# Designing a minibinder for PilT

The target was the bacterial twitching motility protein PilT.

Target sequence: MRLLLDTQVFLWMVAGSHRMPGALRERVCARDVSVWLSAASVWELAIKQGLGRIDLPGPAAEFAIAERTRHRITALPIDEAAIAHLPKLPDIHSDPFDRLLVCQAIEHELTLVSADRILRRYPIKTLWAGEES

Starting binder sequence: SQAERYALKEIRDSFFAVYDALKRLLEKSSSPEERAKLEKNIAQAAGLIKLSRRIKKEAADRYFSPEEKAEYGLDQ

Predicted structure:
Amino acid sequence: MRLLLDTQVFLWMVAGSHRMPGALRERVCARDVSVWLSAASVWELAIKQGLGRIDLPGPAAEFAIAERTRHRITALPIDEAAIAHLPKLPDIHSDPFDRLLVCQAIEHELTLVSADRILRRYPIKTLWAGEES
Amino acid sequence: SQAERYALKEIRDSFFAVYDALKRLLEKSSSPEERAKLEKNIAQAAGLIKLSRRIKKEAADRYFSPEEKAEYGLDQ
């Protein structure tokens, strides 16, 4: 199983938040599961930190790299093949970071881990609380 | 530190990857509808890059010395 975390799920996982269901956390941490964090999520964290919308213990990119390394999460760069999907996405919502994650999930055949039900409307596999779409 | 250098490189690469790829797709596109969507996405990416550069500079001022900013190219 090949998983792409959305930014919020990544934060819940590294914080040990109960908002991430325990069954989902066990699945994400399983040895037979590959997990990625997109550079788009790192970019989103840096912007939100600079706007004062989240508190992190240090620069967002340093925090994200340290935490994904500690949790054995692989970095996923934003490649041109993934971005080619962006103008083809249906106009479901306007969040640019979510839309980039969707493009990467399409291109790399990843399952997007997100609590956001609106993302289930895209032509991708999603995972939340043991539900796959 | 070395972790900081890798982090700064990842952010910088993210700044340009989306914009450059969309510009290349626009150069290849002949469909008016596709071109309009690409132009919207390019404008959004450019806006995020400009916001990210402002925020990145502000964060660099808060967390890095002038010497570190020069070393990492954060004083632009």

Every structure and every effect on binding described here was predicted by computer rather than measured.

## The binder's first two helices

The first candidate, A7R+E10K+I49P, scored below the starting design, which served as the template. Neither could be placed reliably on PilT, so contacts could not explain the difference. The changes made the binder's first helix more positive and put proline, which tends to break helices, in its second.

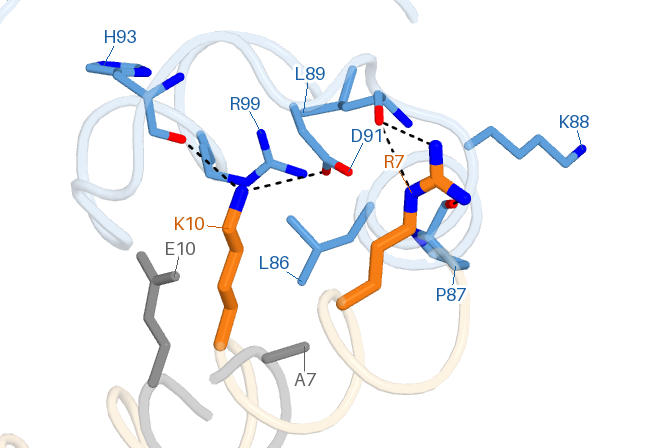
A7R and E10K near target Leu86, Pro87 and Asp91, with the old binder laid onto the new pose, old side chains in gray, new ones in orange and target residues in blue. Throughout, dashed lines are the polar contacts of just the one model drawn; the text counts only contacts that most of the models share.

V18N+Q44W was also expected to be a weaker binder than the template. It replaced a hydrophobic residue in the first helix with a polar one and added a bulky ring to the second. Its placement was again too uncertain to interpret.

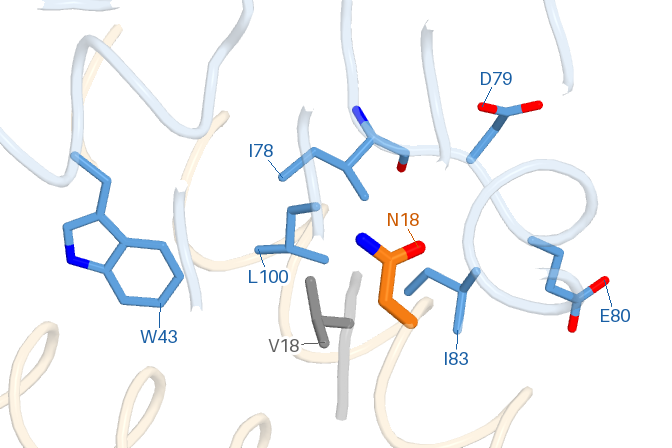
V18N near target Trp43, Ile78 and Ile83.

A7E+I55L+D75N scored above the starting design and became the template. The binder now had a credible position on PilT. In the first helix, Glu7 lay against target Ile65 and formed a salt bridge with target Arg68, which alanine could not have done. In the second, Leu55 rested on target Ile47 and Gly50, while Asn75, in a binder loop, made no lasting contact. The new charge pair and hydrophobic contact may both have helped, but their effects were not separated.

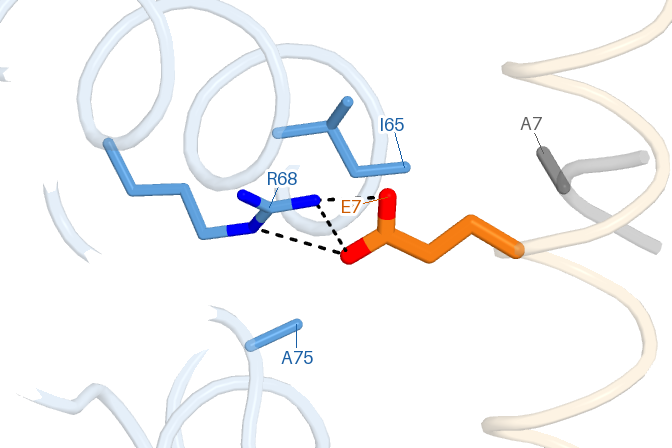
A7E near target Ile65 and Arg68, with the old binder laid onto the new pose.

## The hydrophobic surface around target Trp43 and Ile83

V18N+L22Y+L38T was predicted to be severely damaging. In the template, binder Val18 touched target Ile78 and Ile83, binder Leu22 touched target Ile83 and Leu86, and binder Leu38 lay against target Pro87. The candidate had no dependable binding position. All three replacements brought polar groups to nonpolar contacts, and burying such groups without hydrogen-bond partners is usually costly.

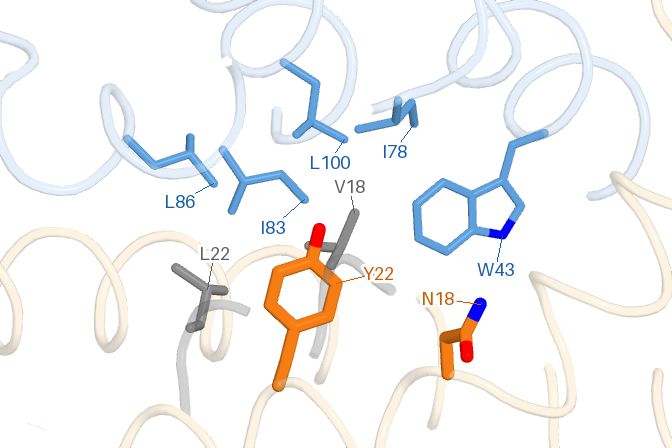
V18N and L22Y near target Ile78, Ile83 and Leu86, with the candidate laid onto the template's pose.

F15L+L22F+K37R scored far below the template. The binder's Phe15 had met target Trp43, its Leu22 had met target Ile83 and Leu86, and its Lys37 had met target Pro87. With these replaced, the model could no longer settle on a complex. Positions 15 and 22 both stayed hydrophobic, so side-chain shape may have mattered as well as polarity.

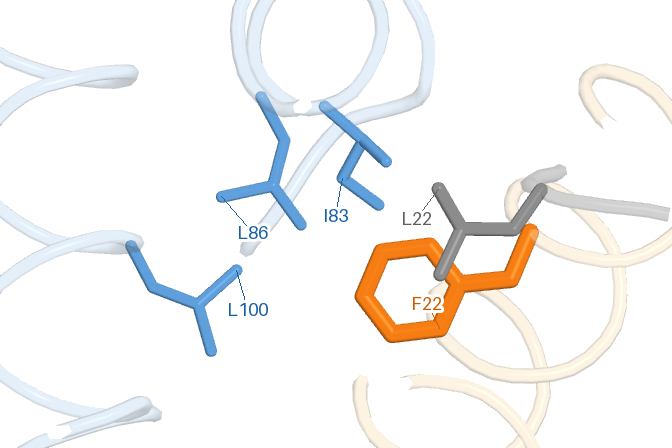
L22F near target Ile83, Leu86 and Leu100.

With V18A+L55Y, the design was expected to be a weaker binder. Alanine shortened the binder side chain that had reached target Ile78 and Ile83, and tyrosine enlarged the one against target Ile47 and Gly50. The placement became uncertain. A gap at the first site or crowding at the second could have been responsible.

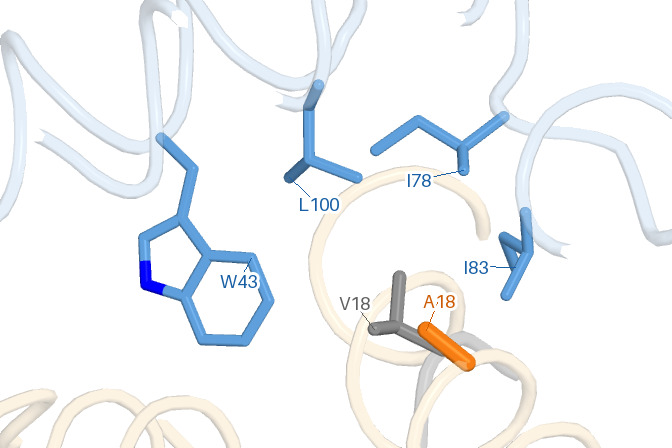
V18A near target Trp43, Ile78 and Ile83.

R5Y+S14H+E71R was predicted to be highly advantageous and was carried forward as the template. Binder Ser14 had touched target Ile78, whereas His14 lay against target Trp43, offering its ring to the broad indole. Binder positions 5 and 71, in the first and third helices, had no persistent target contact before or after.

The binder also shifted on PilT. Its Glu7 left target Arg68 and Ile65, and its Leu8 also lost Ile65. Glu7 instead met target Pro59 and hydrogen-bonded to the backbone of target Ala60 and Ala61. The gain may have come from this new seating, which could not be assigned to any one change.

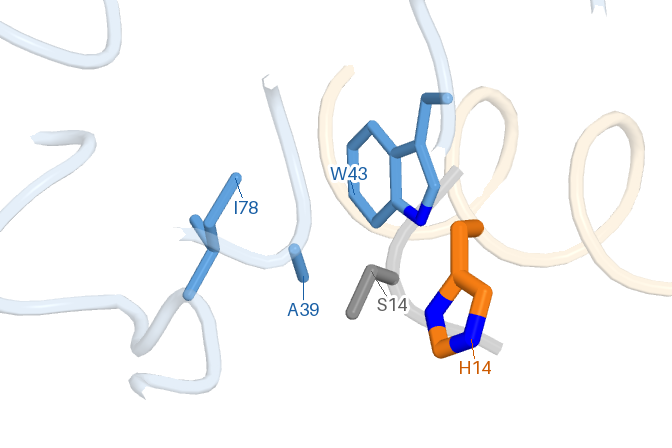
S14H near target Ala39, Trp43 and Ile78.

E4A+L8Y+I11P fell far below the new template in score. Binder Glu4 had grazed target Gln49 and Pro59, and Ala4 kept no regular contact. Binder Leu8 had only brushed target Ala46 and Ile47, while Tyr8 sat more firmly against Ala46. Binder Pro11 still touched target Trp43, as Ile11 had. However, binder Glu7 lost its hydrogen bonds to target Ala60 and Ala61. Proline lacks the backbone NH that a helix needs, so it may have distorted the segment holding Glu7.

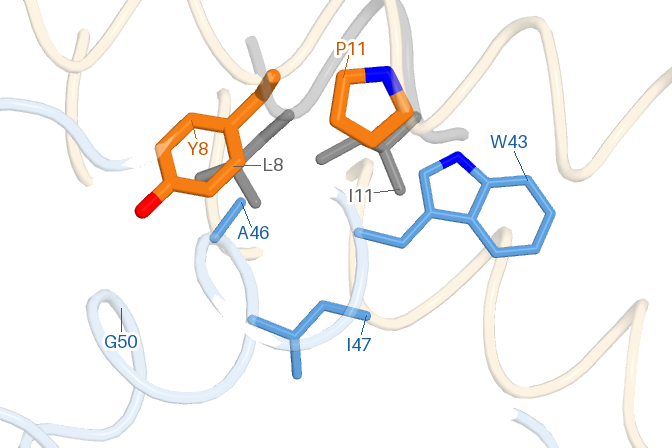
I11P and L8Y near target Trp43, Ala46 and Ile47.

## Contacts from target Glu80 to Phe97, and back to Trp43

The single change N41S was expected to give a stronger binder, and it entered the template. Asn41, in the binder's second helix, had pressed against target Leu86, which the smaller serine hardly reached. Elsewhere, binder Lys37 gained a hydrogen bond to the backbone of target Leu89, and binder Leu48 gained contact with target Phe97. Binder Leu22 lost target Leu86, and binder Gln44 lost target Pro96. Removing a polar amide from a hydrophobic surface plausibly let the helix settle more favorably.

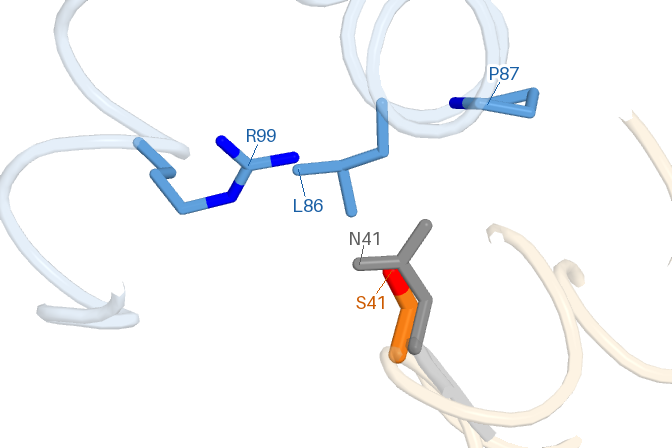
N41S near target Leu86, Pro87 and Arg99.

For F15A+R24H+K37Y, the prediction was heavy damage. Binder Phe15 had spanned target Trp43, Ile47 and Phe97, and binder Arg24 had formed a salt bridge with target Glu80. Binder Lys37 had combined contact with target Pro87 and the hydrogen bond to target Leu89. The candidate gave up a large aromatic surface and two positive charges at once, and no trustworthy complex emerged.

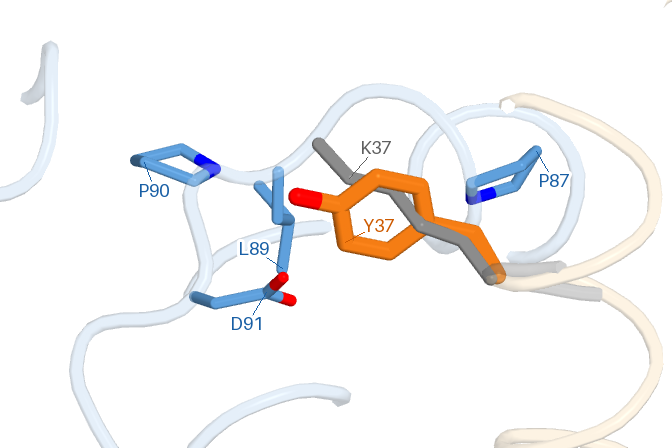
K37Y near target Pro87, Leu89 and Asp91, with the candidate laid onto the template's pose.

H14E+E34I scored above the template and replaced it. Binder Glu14 lay against target Trp43 as His14 had, so that contact did not require a ring. In the second helix, binder Ile34 kept the contact that Glu34 had made with target Pro87. Isoleucine is a more natural partner for proline's nonpolar ring, but with the same partners before and after, the source of the gain remained unclear.

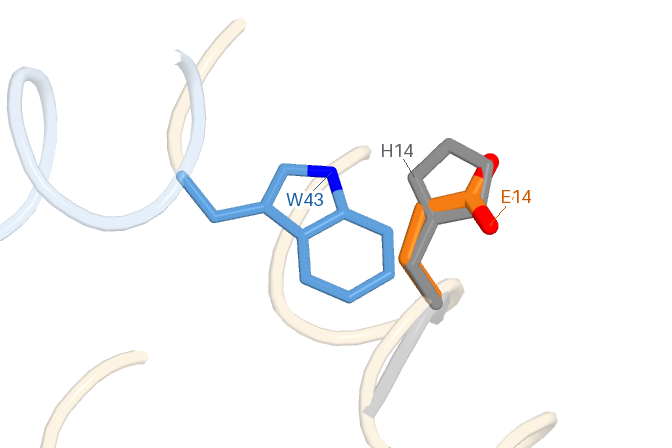
H14E beside target Trp43.

## The edges of the interface: target Pro59, Pro87 and Leu51

On its own, E7L was predicted to be damaging. Binder Glu7 had touched target Pro59 and Ala61 and hydrogen-bonded to the backbone of target Ala60, Ala61 and Glu62. Leu7 made nonpolar contacts with target Ala46, Ala60 and Ala61 and removed the like charge near target Glu62, but its side chain could form no hydrogen bonds. These target residues began a helix, where exposed backbone NH groups suit a carboxylate. Those bonds were apparently worth more than the new hydrophobic contacts and the relief from repulsion.

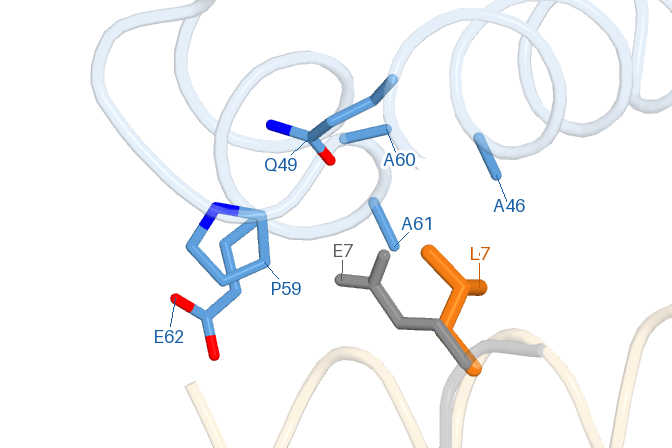
E7L near target Ala46, Pro59, Ala60, Ala61 and Glu62.

L25M+K37R+L38F was expected to be a much weaker binder. Binder Met25 kept the contact of Leu25 with target Ala84 and also reached target Glu80. Binder Arg37 and Phe38 still touched target Pro87, like their predecessors. However, Arg37 lacked the lysine's hydrogen bond to target Leu89, and binder Ile34 lost Pro87. The larger side chains may have disturbed the fit around that proline, even though charge and hydrophobicity were conserved.

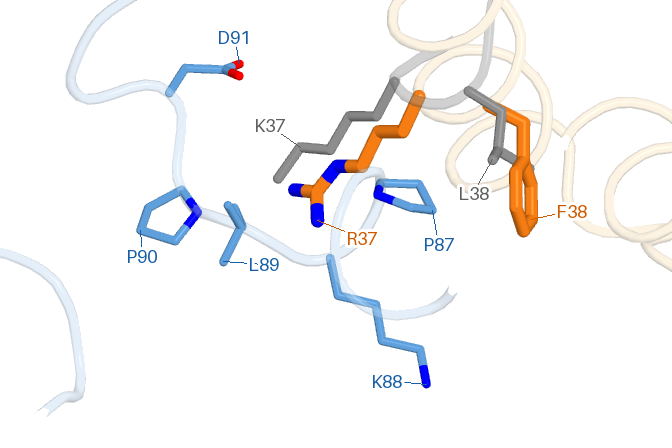
K37R and L38F near target Pro87, Lys88 and Leu89.

L48I+L51Y+L55I scored far below the template. Along the binder's second helix, Leu48 had rested on target Pro96 and Phe97, Leu51 had skimmed target Ile47 and Leu51, and Leu55 had covered target Ile47, Gly50 and Leu51. The candidate could not be positioned with any certainty. Isoleucine branches closer to the backbone than leucine, and tyrosine is bulkier, so the new surface may have fitted this patch poorly.

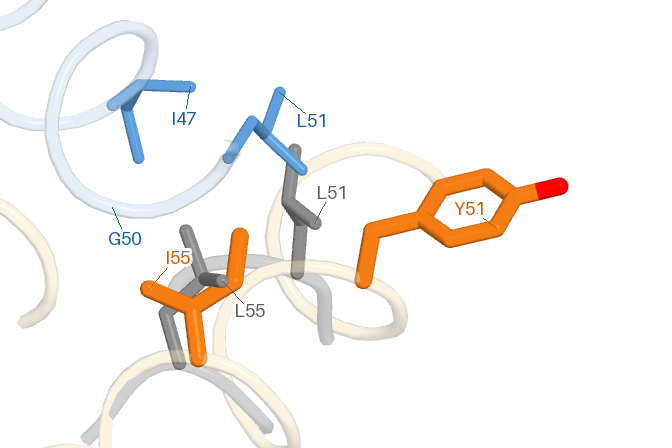
L55I and L51Y near target Ile47, Gly50 and Leu51, with the candidate laid onto the template's pose.

S1M was predicted to be very damaging. At the binder's N-terminus, serine and methionine both made only glancing contact with target Pro59. Far away, binder Ile34 lost its contact with target Pro87. The local contacts did not account for so large an effect.

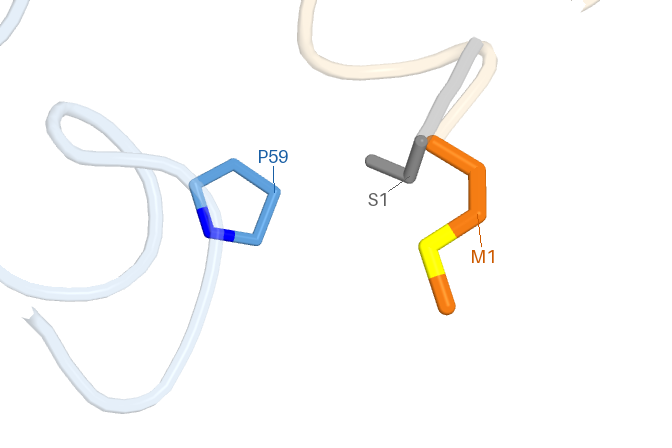
S1M near target Pro59.

R24K+L51R also scored well below the template, a large loss. Binder Lys24 kept the positive charge but only brushed target Glu80, losing the arginine's salt bridge. Binder Arg51 lay against target Leu51 more fully than the leucine had, yet binder Leu55 lost that partner and binder Ala3 lost target Pro59. Lysine's shorter reach and the new charge beside a hydrophobic patch were both plausible causes.

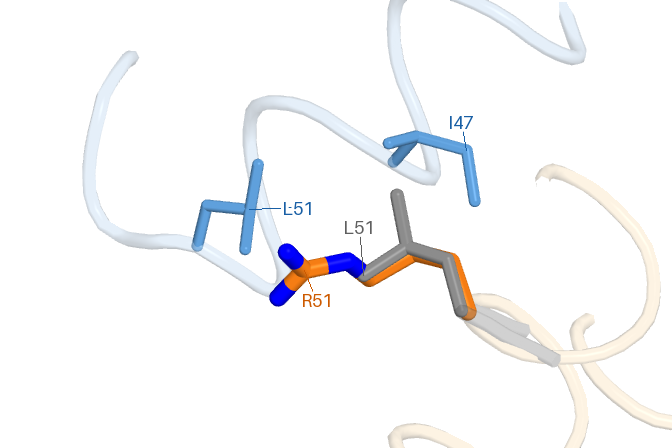
L51R near target Ile47 and Leu51.

## The complete interface

The best design overall was the template established by H14E+E34I. Relative to the start it carried R5Y+A7E+S14E+E34I+N41S+I55L+E71R+D75N. It was expected to be a much stronger binder, and its interface was modelled with confidence.

Final binder sequence: SQAEYYELKEIRDEFFAVYDALKRLLEKSSSPEIRAKLEKSIAQAAGLIKLSRRLKKEAADRYFSPEEKARYGLNQ

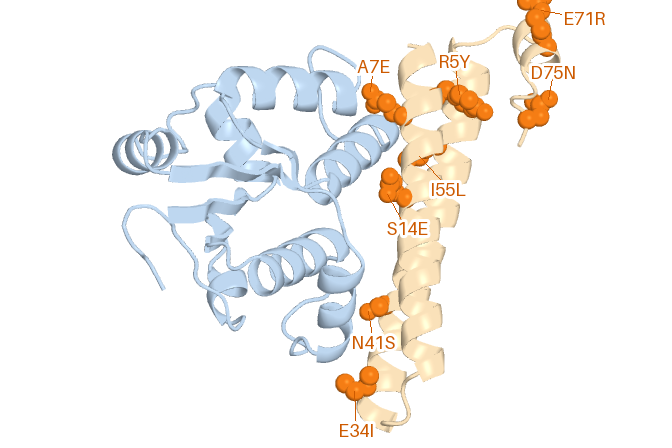
The whole final complex, with the target in pale blue, the binder in pale orange and the side chains that differ from the start as orange spheres.

The predictions favored two binder helices laid across a largely hydrophobic surface of PilT. In the first, aromatic Phe15 covered target Trp43, Ile47 and Phe97, with Ile11 and Glu14 also against Trp43. The binder's aliphatic Val18, Ala21, Leu22 and Leu25 continued the contact across target Ile83, Ala84 and Leu86. In the second, Ile34 and Leu38 met target Pro87, while Leu48 met target Pro96 and Phe97 and Leu55 met target Ile47, Gly50 and Leu51. Beside target Leu86, serine was preferred to asparagine at binder position 41.

The favored polar contacts mostly involved the target's backbone: binder Glu7 with Ala60 through Glu62, binder Lys37 with Leu89, and binder Gln44 with Ser94. Binder Arg24 added a salt bridge to target Glu80.

Single changes argued against leucine at binder position 7 and, without a clear reason, methionine at position 1. Grouped changes, whose individual effects remained unresolved, argued against prolines within the helices, against shrinking Phe15 or Val18, and against polar or bulkier replacements for the contacting leucines. Even swaps between lysine and arginine at binder positions 24 and 37 came with lost polar contacts, so the predictions favored keeping both the chemistry and the shape of these side chains.